Swaps in an antibody Fv modelled against a DUF4351 domain-containing protein from Cyanophyceae

Target sequence: MKESVIYQEIKEEGRQEGEANLVLRQLNRRIGEISAELSANIQSLSLENLENLGEALLDFQSVEDLEQWLENERF

Starting Fv, with the heavy (H:) and light (L:) chains each numbered sequentially: VH: EVQLVESGGGLVQPGGSLRLSCAASGFTINSYAMHWVRQAPGKGLEWVARIAIDLSIIRYADSVKGRFTISADTSKNTAYLQMNSLRAEDTAVYYCARERSNRRGGGFGLDYWGQGTLVTVSS VL: DIQMTQSPSSLSASVGDRVTITCRASQDIIRKGRYRLAWYQQKPGKAPKLLIYWASNLESGVPSRFSGSGSGTDFTLTISSLQPEDFATYYCQQDYGLRYTFGQGTKVEIK

Predicted complex (target, then binder):
């Protein structure tokens, strides 16, 4: 029981890390290198927020679009 | 009680520098965005700079970009405006203000303002 | 960038008058169903005071004779019955764009 819960937590962490890494690579391609602070904020996002960001970044033209999304759009 | 107190204004020659401070009490600045807004004598309000402290997101008006730097020290609950290469047109009362947006929902206005500090740039 | 144009630049009015001030944005300023526009009152020698946020939401402690309306690019501040303490300069401000620009102000004077 406890080991099954721990296994599921590790599985979810792996998925979240993978989605965050994919989003970060796509952001780099779209708007270039972003600061360590912005990267850390993206890496800590929930799966739902990462998925929403993954869709929104398709329309980004600059780092300012990412910054506005993090402040105003993720909720 | 929320309070903002500016300091550091004064008389300075063109090309000089000043650092303004905005000491906050009654709230923790790291959960808010802080602004500097200036008003030249007899003129309207001009937005100068903004910092969203928890995300380290910073914005400047074109008129000050490259010359002014907004920053914050959360351990002192204080925001700063470093003003370099000052010009006569920078002469104004400088206000700091808090952006009412400490939760999920984003900015909506500047709900608390300090009393302002006068900066005069003159030969 | 988003420019905010107020009109009139000044007006004269009597106590009890209905006063309307307009603010026009150079583009639509709506995000997630909310117009990103605030109104401020400023008296000489004083800091501005927030009156209205999101175009129509009255800030706590502001008298109900103040109201805001508008959509798209055109916004209004209305004072339904002007009081002696309402003679001041009024500013709009947008927070939709990358810069948080103010209108140039509207001075309301005693007729």
């Amino acid at each position: 029981m406890k080991e099954s819960v721990i296994y599921q937590e590790i599985k979810e962490e792996g998925r979240q890390e993978g989605e965050a890494n994919l989003v970060l690579r796509q952001l780099n391609r779209r708007i270039g290198e972003i600061s360590a602070e912005l990267s850390a904020n993206i890496q800590s996002l929930s799966l739902e927020n990462l998925e929403n960001l993954g869709e929104a970044l398709l329309d980004f033209q600059s780092v300012e679009d990412l910054e506005q999304w993090l402040e105003n759009e993720r909720f | 009680e929320v309070q903002l107190v500016e300091s550091g204004g004064g008389l300075v020659q063109p090309g000089g520098s000043l650092r303004l401070s905005c000491a906050a009490s009654g709230f923790t600045i790291n959960s808010y965005a802080m602004h500097w807004v200036r008003q030249a004598p007899g003129k309207g309000l001009e937005w100068v700079a903004r910092i969203a402290i928890d995300l380290s997101i910073i914005r400047y008006a074109d008129s000050v970009k490259g010359r002014f730097t907004i920053s914050a020290d959360t351990s002192k609950n204080t925001a700063y405006l470093q003003m370099n290469s000052l010009r006569a047109e920078d002469t104004a009362v400088y206000y700091c203000a808090r952006e009412r947006s400490n939760r999920r929902g984003g900015g909506f206005g500047l709900d608390y303002w300090g009393q302002g500090t006068l900066v005069t740039v003159s030969s | 960038d988003i420019q905010m144009t107020q009109s009139p630049s000044s007006l004269s009015a009597s106590v009890g008058d209905r006063v309307t001030i307009t603010c026009r944005a150079s583009q639509d300023i709506i995000r997630k169903g909310r117009y990103r526009l605030a109104w401020y009152q400023q008296k000489p020698g004083k800091a501005p005071k927030l009156l209205i946020y999101w175009a129509s939401n009255l800030e706590s402690g502001v008298p109900s004779r103040f109201s805001g309306s508008g959509s798209g690019t055109d916004f209004t501040l209305t004072i339904s019955s002007l009081q002696p303490e309402d003679f001041a300069t009024y500013y709009c401000q947008q927070d939709y764009g990358l810069r948080y620009t103010f209108g140039q102000g509207t001075k309301v004077e005693i007729k």

All structures and binding effects described here were computed, not measured.

The first mutant, H:S56R in CDR-H2, left computed binding about the same. It traded a small hydroxyl for a long, positive side chain, but neither it nor the starting design could be placed reliably on the target. The start remained the best design so far.

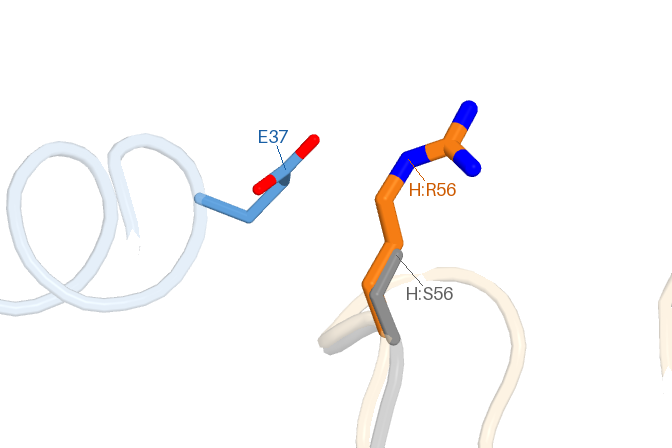
H:S56R with target E37, showing the old side chain in gray, the new one in orange and the target in blue. These views use one predicted model apiece and draw its polar contacts as dashes; the description keeps to bonds found in a majority of the models.

H:D54G in CDR-H2, combined with L:R31Y in CDR-L1, was disfavored by the calculation and dropped. Each swap removed a charge, but with the placement still uncertain, no contact could explain the loss.

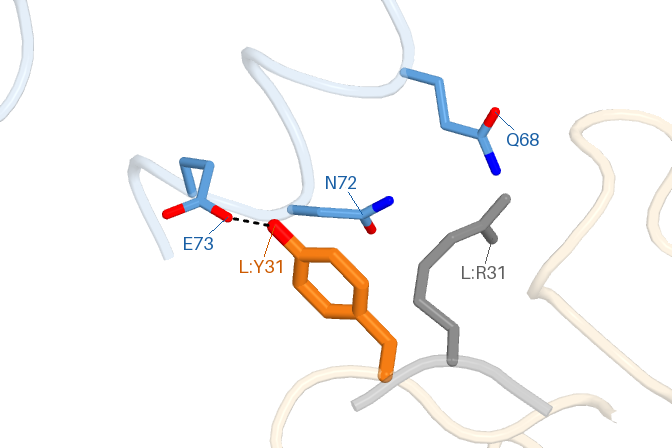
L:R31Y with target Q68, N72 and E73.

With L:R36N in CDR-L1, computed binding went down. There was again no dependable pose. The target is rich in acidic residues, so giving up a positive charge may have weakened the general attraction, and the arginine was retained.

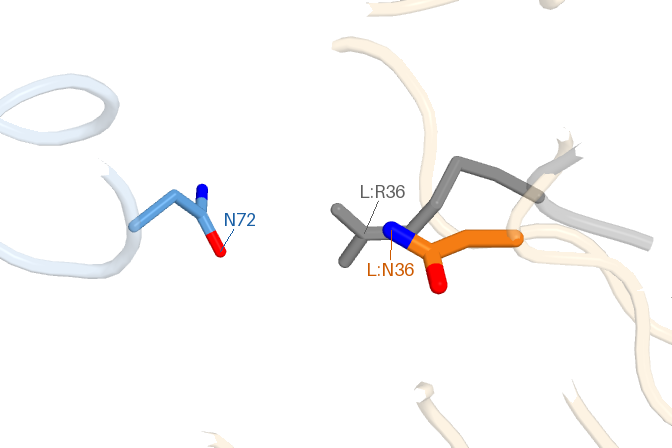
L:R36N with target N72.

L:R31I together with L:R36H was predicted to diminish binding. This discarded mutant also lacked a reliable pose, though the loss of two CDR-L1 arginines fitted the same electrostatic reading.

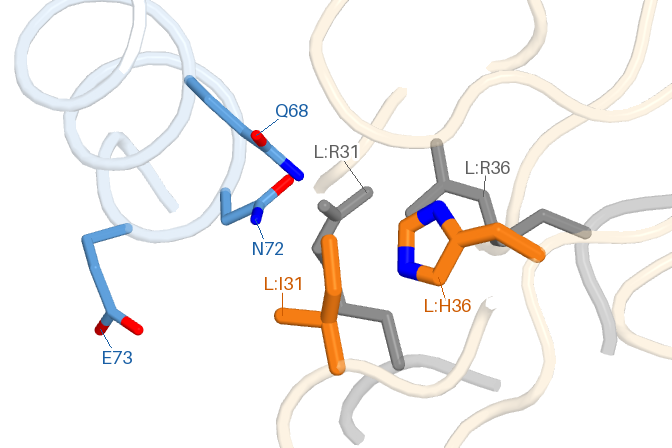
L:R31I and L:R36H with target Q68, N72 and E73.

H:S101Q in CDR-H3 made little difference to computed binding. One neutral polar side chain replaced another, the placement stayed unresolved, and the start was kept.

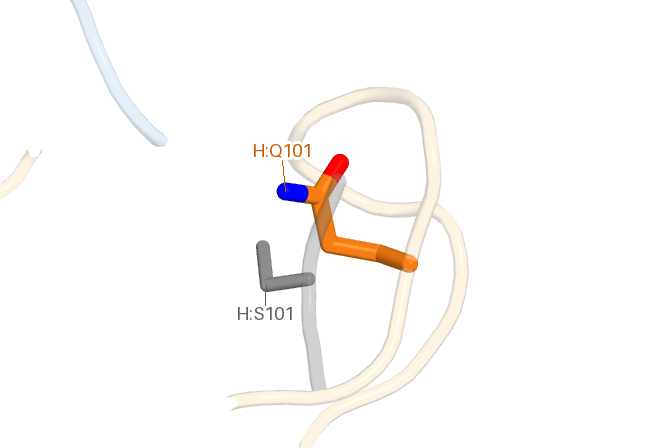
H:S101Q, with no target residue near enough to draw.

The calculation disfavored H:R50Y paired with H:A52G. The swaps took a positive charge and a methyl group out of CDR-H2. No trustworthy contacts showed which mattered, and both were set aside.

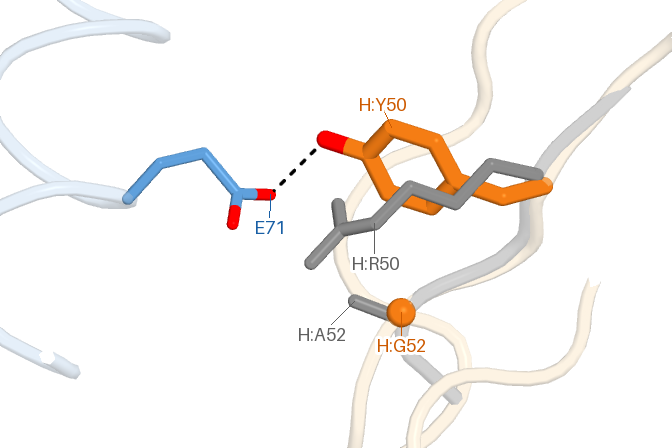
H:R50Y and H:A52G with target E71, the old binder overlaid on the new pose.

L:Y96R in CDR-L3 was predicted to diminish binding and was not adopted. The pose remained uncertain and offered no explanation, but adding positive charge was evidently not enough in itself.

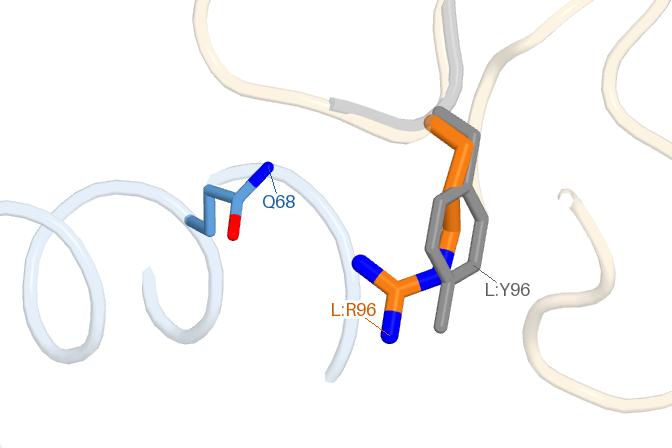
L:Y96R with target Q68.

Computed binding went down with H:D54T and H:I57L. This CDR-H2 pair removed an acid and reshaped a hydrophobic side chain without producing a credible pose, so the start still stood.

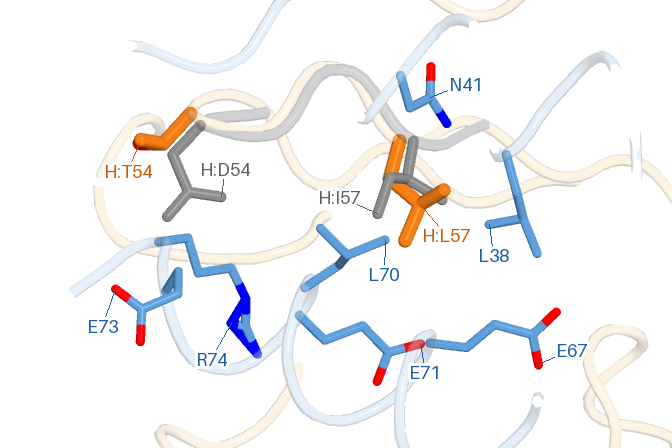
H:D54T and H:I57L with target L38, N41, E67, L70, E71, E73 and R74, the old binder overlaid on the new pose.

The triple mutant H:A52N, H:S101Q and H:G106P was favored by the calculation and became the best design so far. A defined pose now emerged. In CDR-H2, H:N52 lay against target E71 and hydrogen-bonded to it, which the methyl group of alanine could not have done. In CDR-H3, H:P106 rested on target F75, offering a nonpolar ring to an aromatic one and perhaps stiffening a glycine-rich loop. H:Q101 made no lasting contact and had changed little on its own. The other two swaps were therefore the likelier contributors, although neither was isolated.

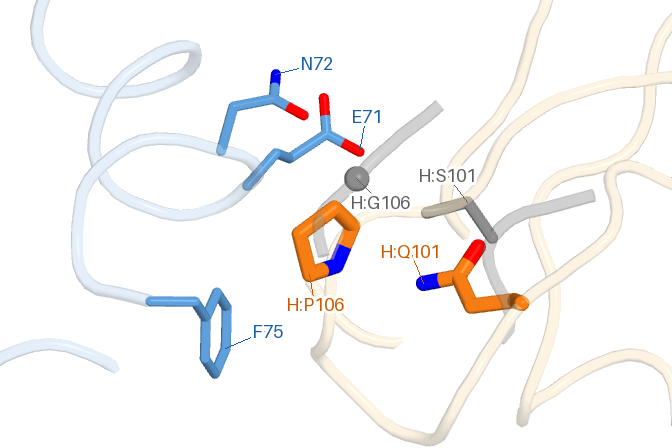
H:G106P and H:S101Q with target E71, N72 and F75.

On this new background, H:R50N, H:I57F and H:R59P together sent computed binding sharply down and were rejected. H:R50 had formed a salt bridge with target E71, H:R59 had formed one with E67, and H:I57 had lain against both glutamates. The mutant could no longer be placed reliably. Losing both charge pairs was a plausible cause, though a bulkier ring and a proline could also have distorted CDR-H2.

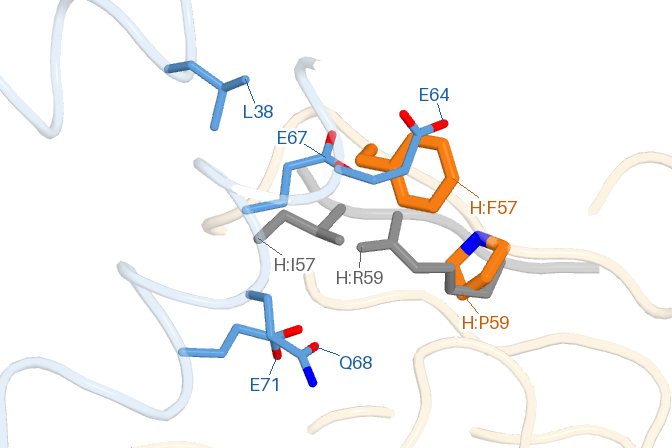
H:I57F and H:R59P with target L38, E64, E67, Q68 and E71, the mutant overlaid on the earlier design's pose.

H:R50N with H:G105S was strongly disfavored by the calculation. The defined pose vanished again, and the pair was dropped. H:G105 had only grazed target E71 and F75, while H:R50 had supplied a salt bridge to E71 that a short, neutral asparagine could not replace. Every mutant lacking this arginine fared worse, suggesting that its charge and reach mattered, but it was never swapped alone.

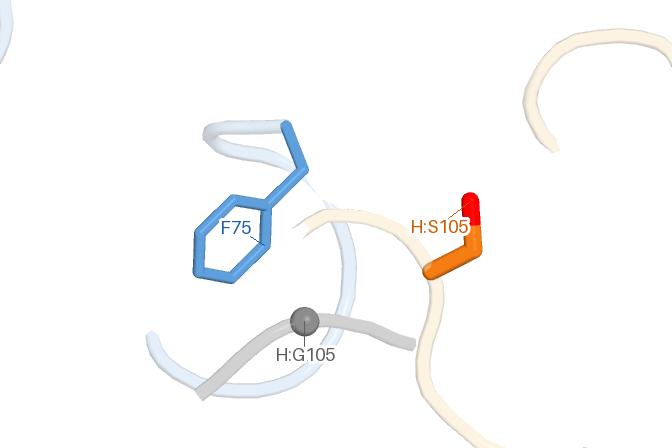
H:G105S with target F75, the mutant overlaid on the earlier design's pose.

H:A33T in CDR-H1 and H:R104G in CDR-H3 were jointly predicted to boost binding, and both were carried forward. H:T33 came into light contact with target E71, where alanine had made no steady contact. H:R104 had brushed R74 and F75, whereas the glycine brushed only F75. Removing an arginine from beside the target's own arginine may have eased repulsion. Meanwhile L:L98 shifted from target E64 onto E67 and E71, so the gain could not be assigned to one change.

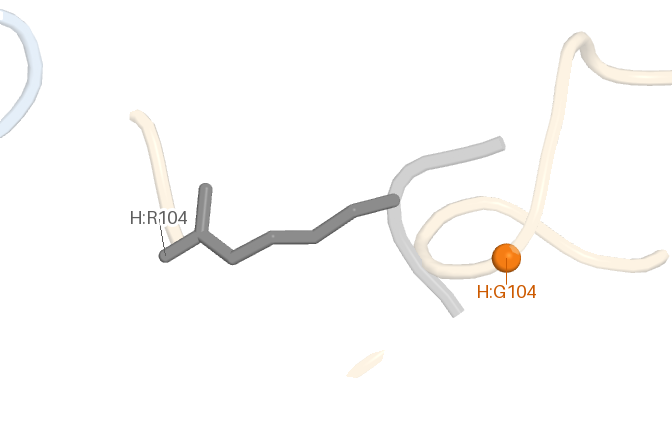
H:R104G, with the old binder overlaid on the new pose and no target residue near enough to draw.

L:I30T left computed binding essentially unchanged and was not kept. Neither side chain at this CDR-L1 position engaged the target steadily, which may be why the added polarity mattered little.

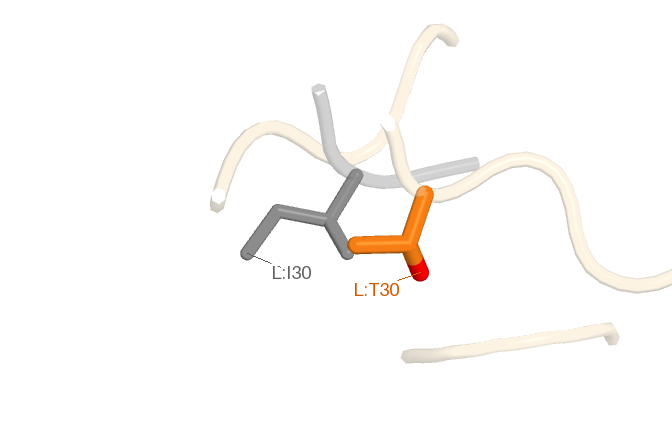
L:I30T, with no target residue near enough to draw.

Computed binding went up with L:D95G and L:Y96R, making this CDR-L3 pair part of the best design so far. L:D95 had made no steady contact, and the glycine just reached target Q68. Position L:96 hydrogen-bonded to Q68 through its backbone both before and after, so the arginine gained no direct partner. Elsewhere, L:R31 left target N72 and gained a salt bridge with D65, while L:L98 left E71 to lie against E64 and form a backbone hydrogen bond with it.

Removing an acid and adding a base may have suited this acidic helix, and glycine may have let the loop settle differently. Since L:Y96R alone had been disfavored on the starting design, its effect appeared to depend on the neighboring swap or the changed background.

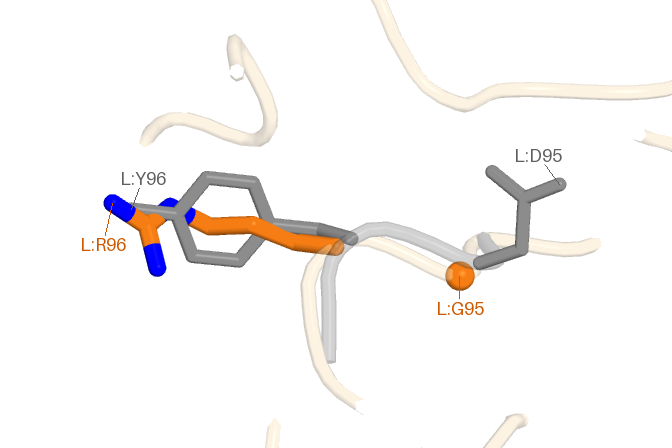
L:Y96R and L:D95G, with the old binder overlaid on the new pose and no target residue near enough to draw.

The calculation favored H:I29V in CDR-H1, and it was adopted. Neither isoleucine nor the smaller valine held a contact with the target. H:N52 lost its packing against target E71, though not its hydrogen bond, and H:I57 lost contact with L38. These changes did not explain the gain.

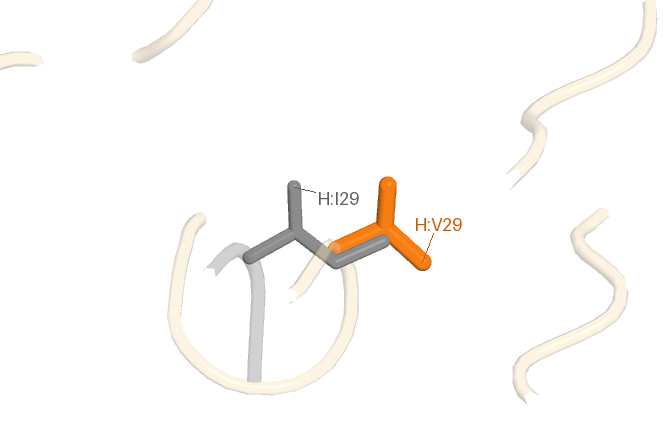
H:I29V, with no target residue near enough to draw.

H:N102G in CDR-H3 had little effect on computed binding, so the best design so far stayed as it was. The asparagine had made no steady contact, and the glycine grazed target F75. H:T33 gained a hydrogen bond to E71 while H:P106 came away from N72 and F75, changes that may have offset each other.

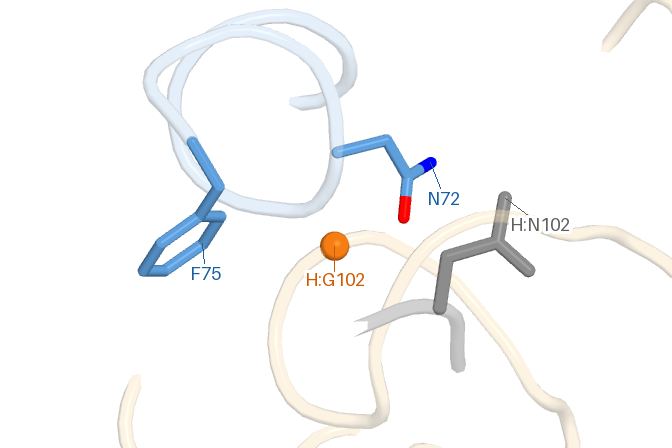
H:N102G with target N72 and F75, the old binder overlaid on the new pose.

L:R31Y, L:R34V and L:R36L together were predicted to diminish binding greatly and were discarded. L:R31 had formed salt bridges with target D65 and E73 and lain against Q68. L:R36 had only skimmed Q68 and N72, and L:R34 had no steady partner. Without these three CDR-L1 charges, no reliable pose remained. The lost salt bridges were the most visible cost, but the earlier L:R36N result suggested that peripheral charge could count too.

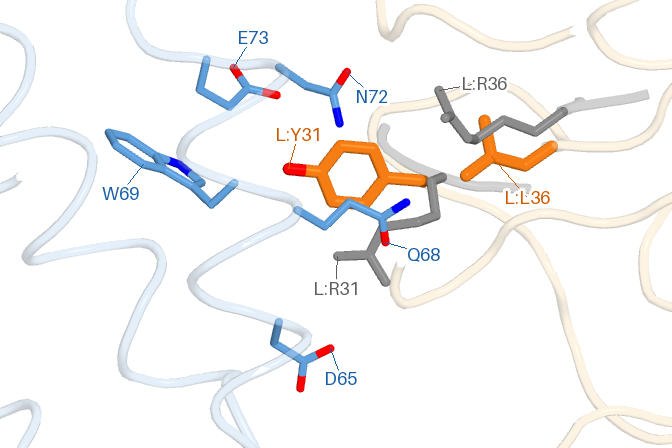
L:R31Y and L:R36L with target D65, Q68, W69, N72 and E73.

Computed binding fell steeply with L:R31Y, L:N57S and L:L98D, and none was kept. L:Y31 lay against target Q68 and N72 but could not reproduce the salt bridges to D65 and E73. L:L98 had covered E64, E67 and Q68 and made a backbone hydrogen bond to E64. The aspartate held none of these contacts, plausibly because the glutamates repelled it. Position L:57, in CDR-L2, made no steady contact in either form.

The heavy chain's contacts shifted too. H:D54 gained a salt bridge with target R74, H:L55 met R74 and H:I57 met E71, while H:N52 lost its hydrogen bond to E71 and H:P106 left F75. The new contacts apparently did not make up for the losses.

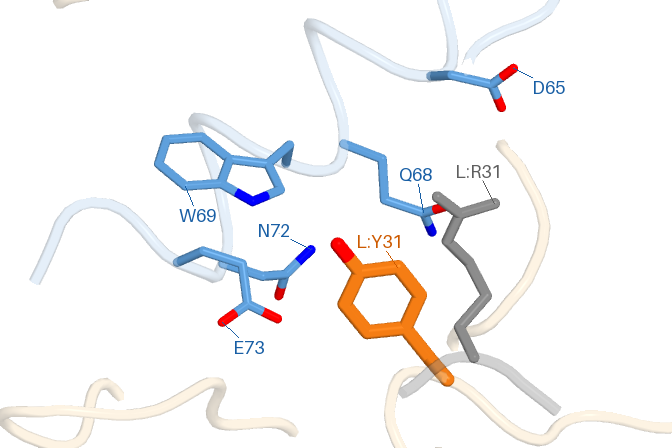
L:R31Y with target D65, Q68, W69, N72 and E73.

The best design overall carried H:I29V, H:A33T, H:A52N, H:S101Q, H:R104G, H:G106P, L:D95G and L:Y96R. Its predicted binding was far better than that of the start, with moderate confidence in the modelled interface.

Final Fv: VH: EVQLVESGGGLVQPGGSLRLSCAASGFTVNSYTMHWVRQAPGKGLEWVARINIDLSIIRYADSVKGRFTISADTSKNTAYLQMNSLRAEDTAVYYCARERQNRGGPGFGLDYWGQGTLVTVSS VL: DIQMTQSPSSLSASVGDRVTITCRASQDIIRKGRYRLAWYQQKPGKAPKLLIYWASNLESGVPSRFSGSGSGTDFTLTISSLQPEDFATYYCQQGRGLRYTFGQGTKVEIK

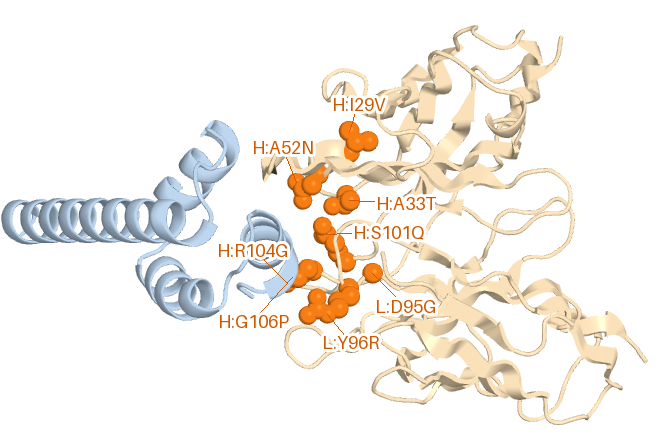
The final complex, with the target in pale blue, the binder in pale orange and side chains that differ from the start as orange spheres.

The predictions favored a binder that met the target's acidic helix, from E64 to E73, with well-placed arginines: H:R50 at E71, H:R59 at E67, and L:R31 at D65 and E73. Neutral and backbone hydrogen bonds supported these pairs, linking H:N52 to E71, L:R96 to Q68, L:L98 to E64, H:D54 to N41, and L:K32 to the backbone of E73. Nonpolar side chains filled in around them, with L:L98 over E64, E67 and Q68, H:I57 on E67, H:L55 against N41, L70 and E71, and H:P106 on N72 and F75. The small H:S56 lay against E37.

The calculation disfavored mutants that stripped arginines from CDR-H2 or CDR-L1 or put an acid at L:98, although most of that evidence came from combined swaps. It did not reward positive charge everywhere, since an arginine added at H:56 changed little and a favored mutant removed the one near target R74. Overall, it favored keeping the arginines that faced carboxylates, a hydrogen-bond donor beside E71, and compact nonpolar contact at F75.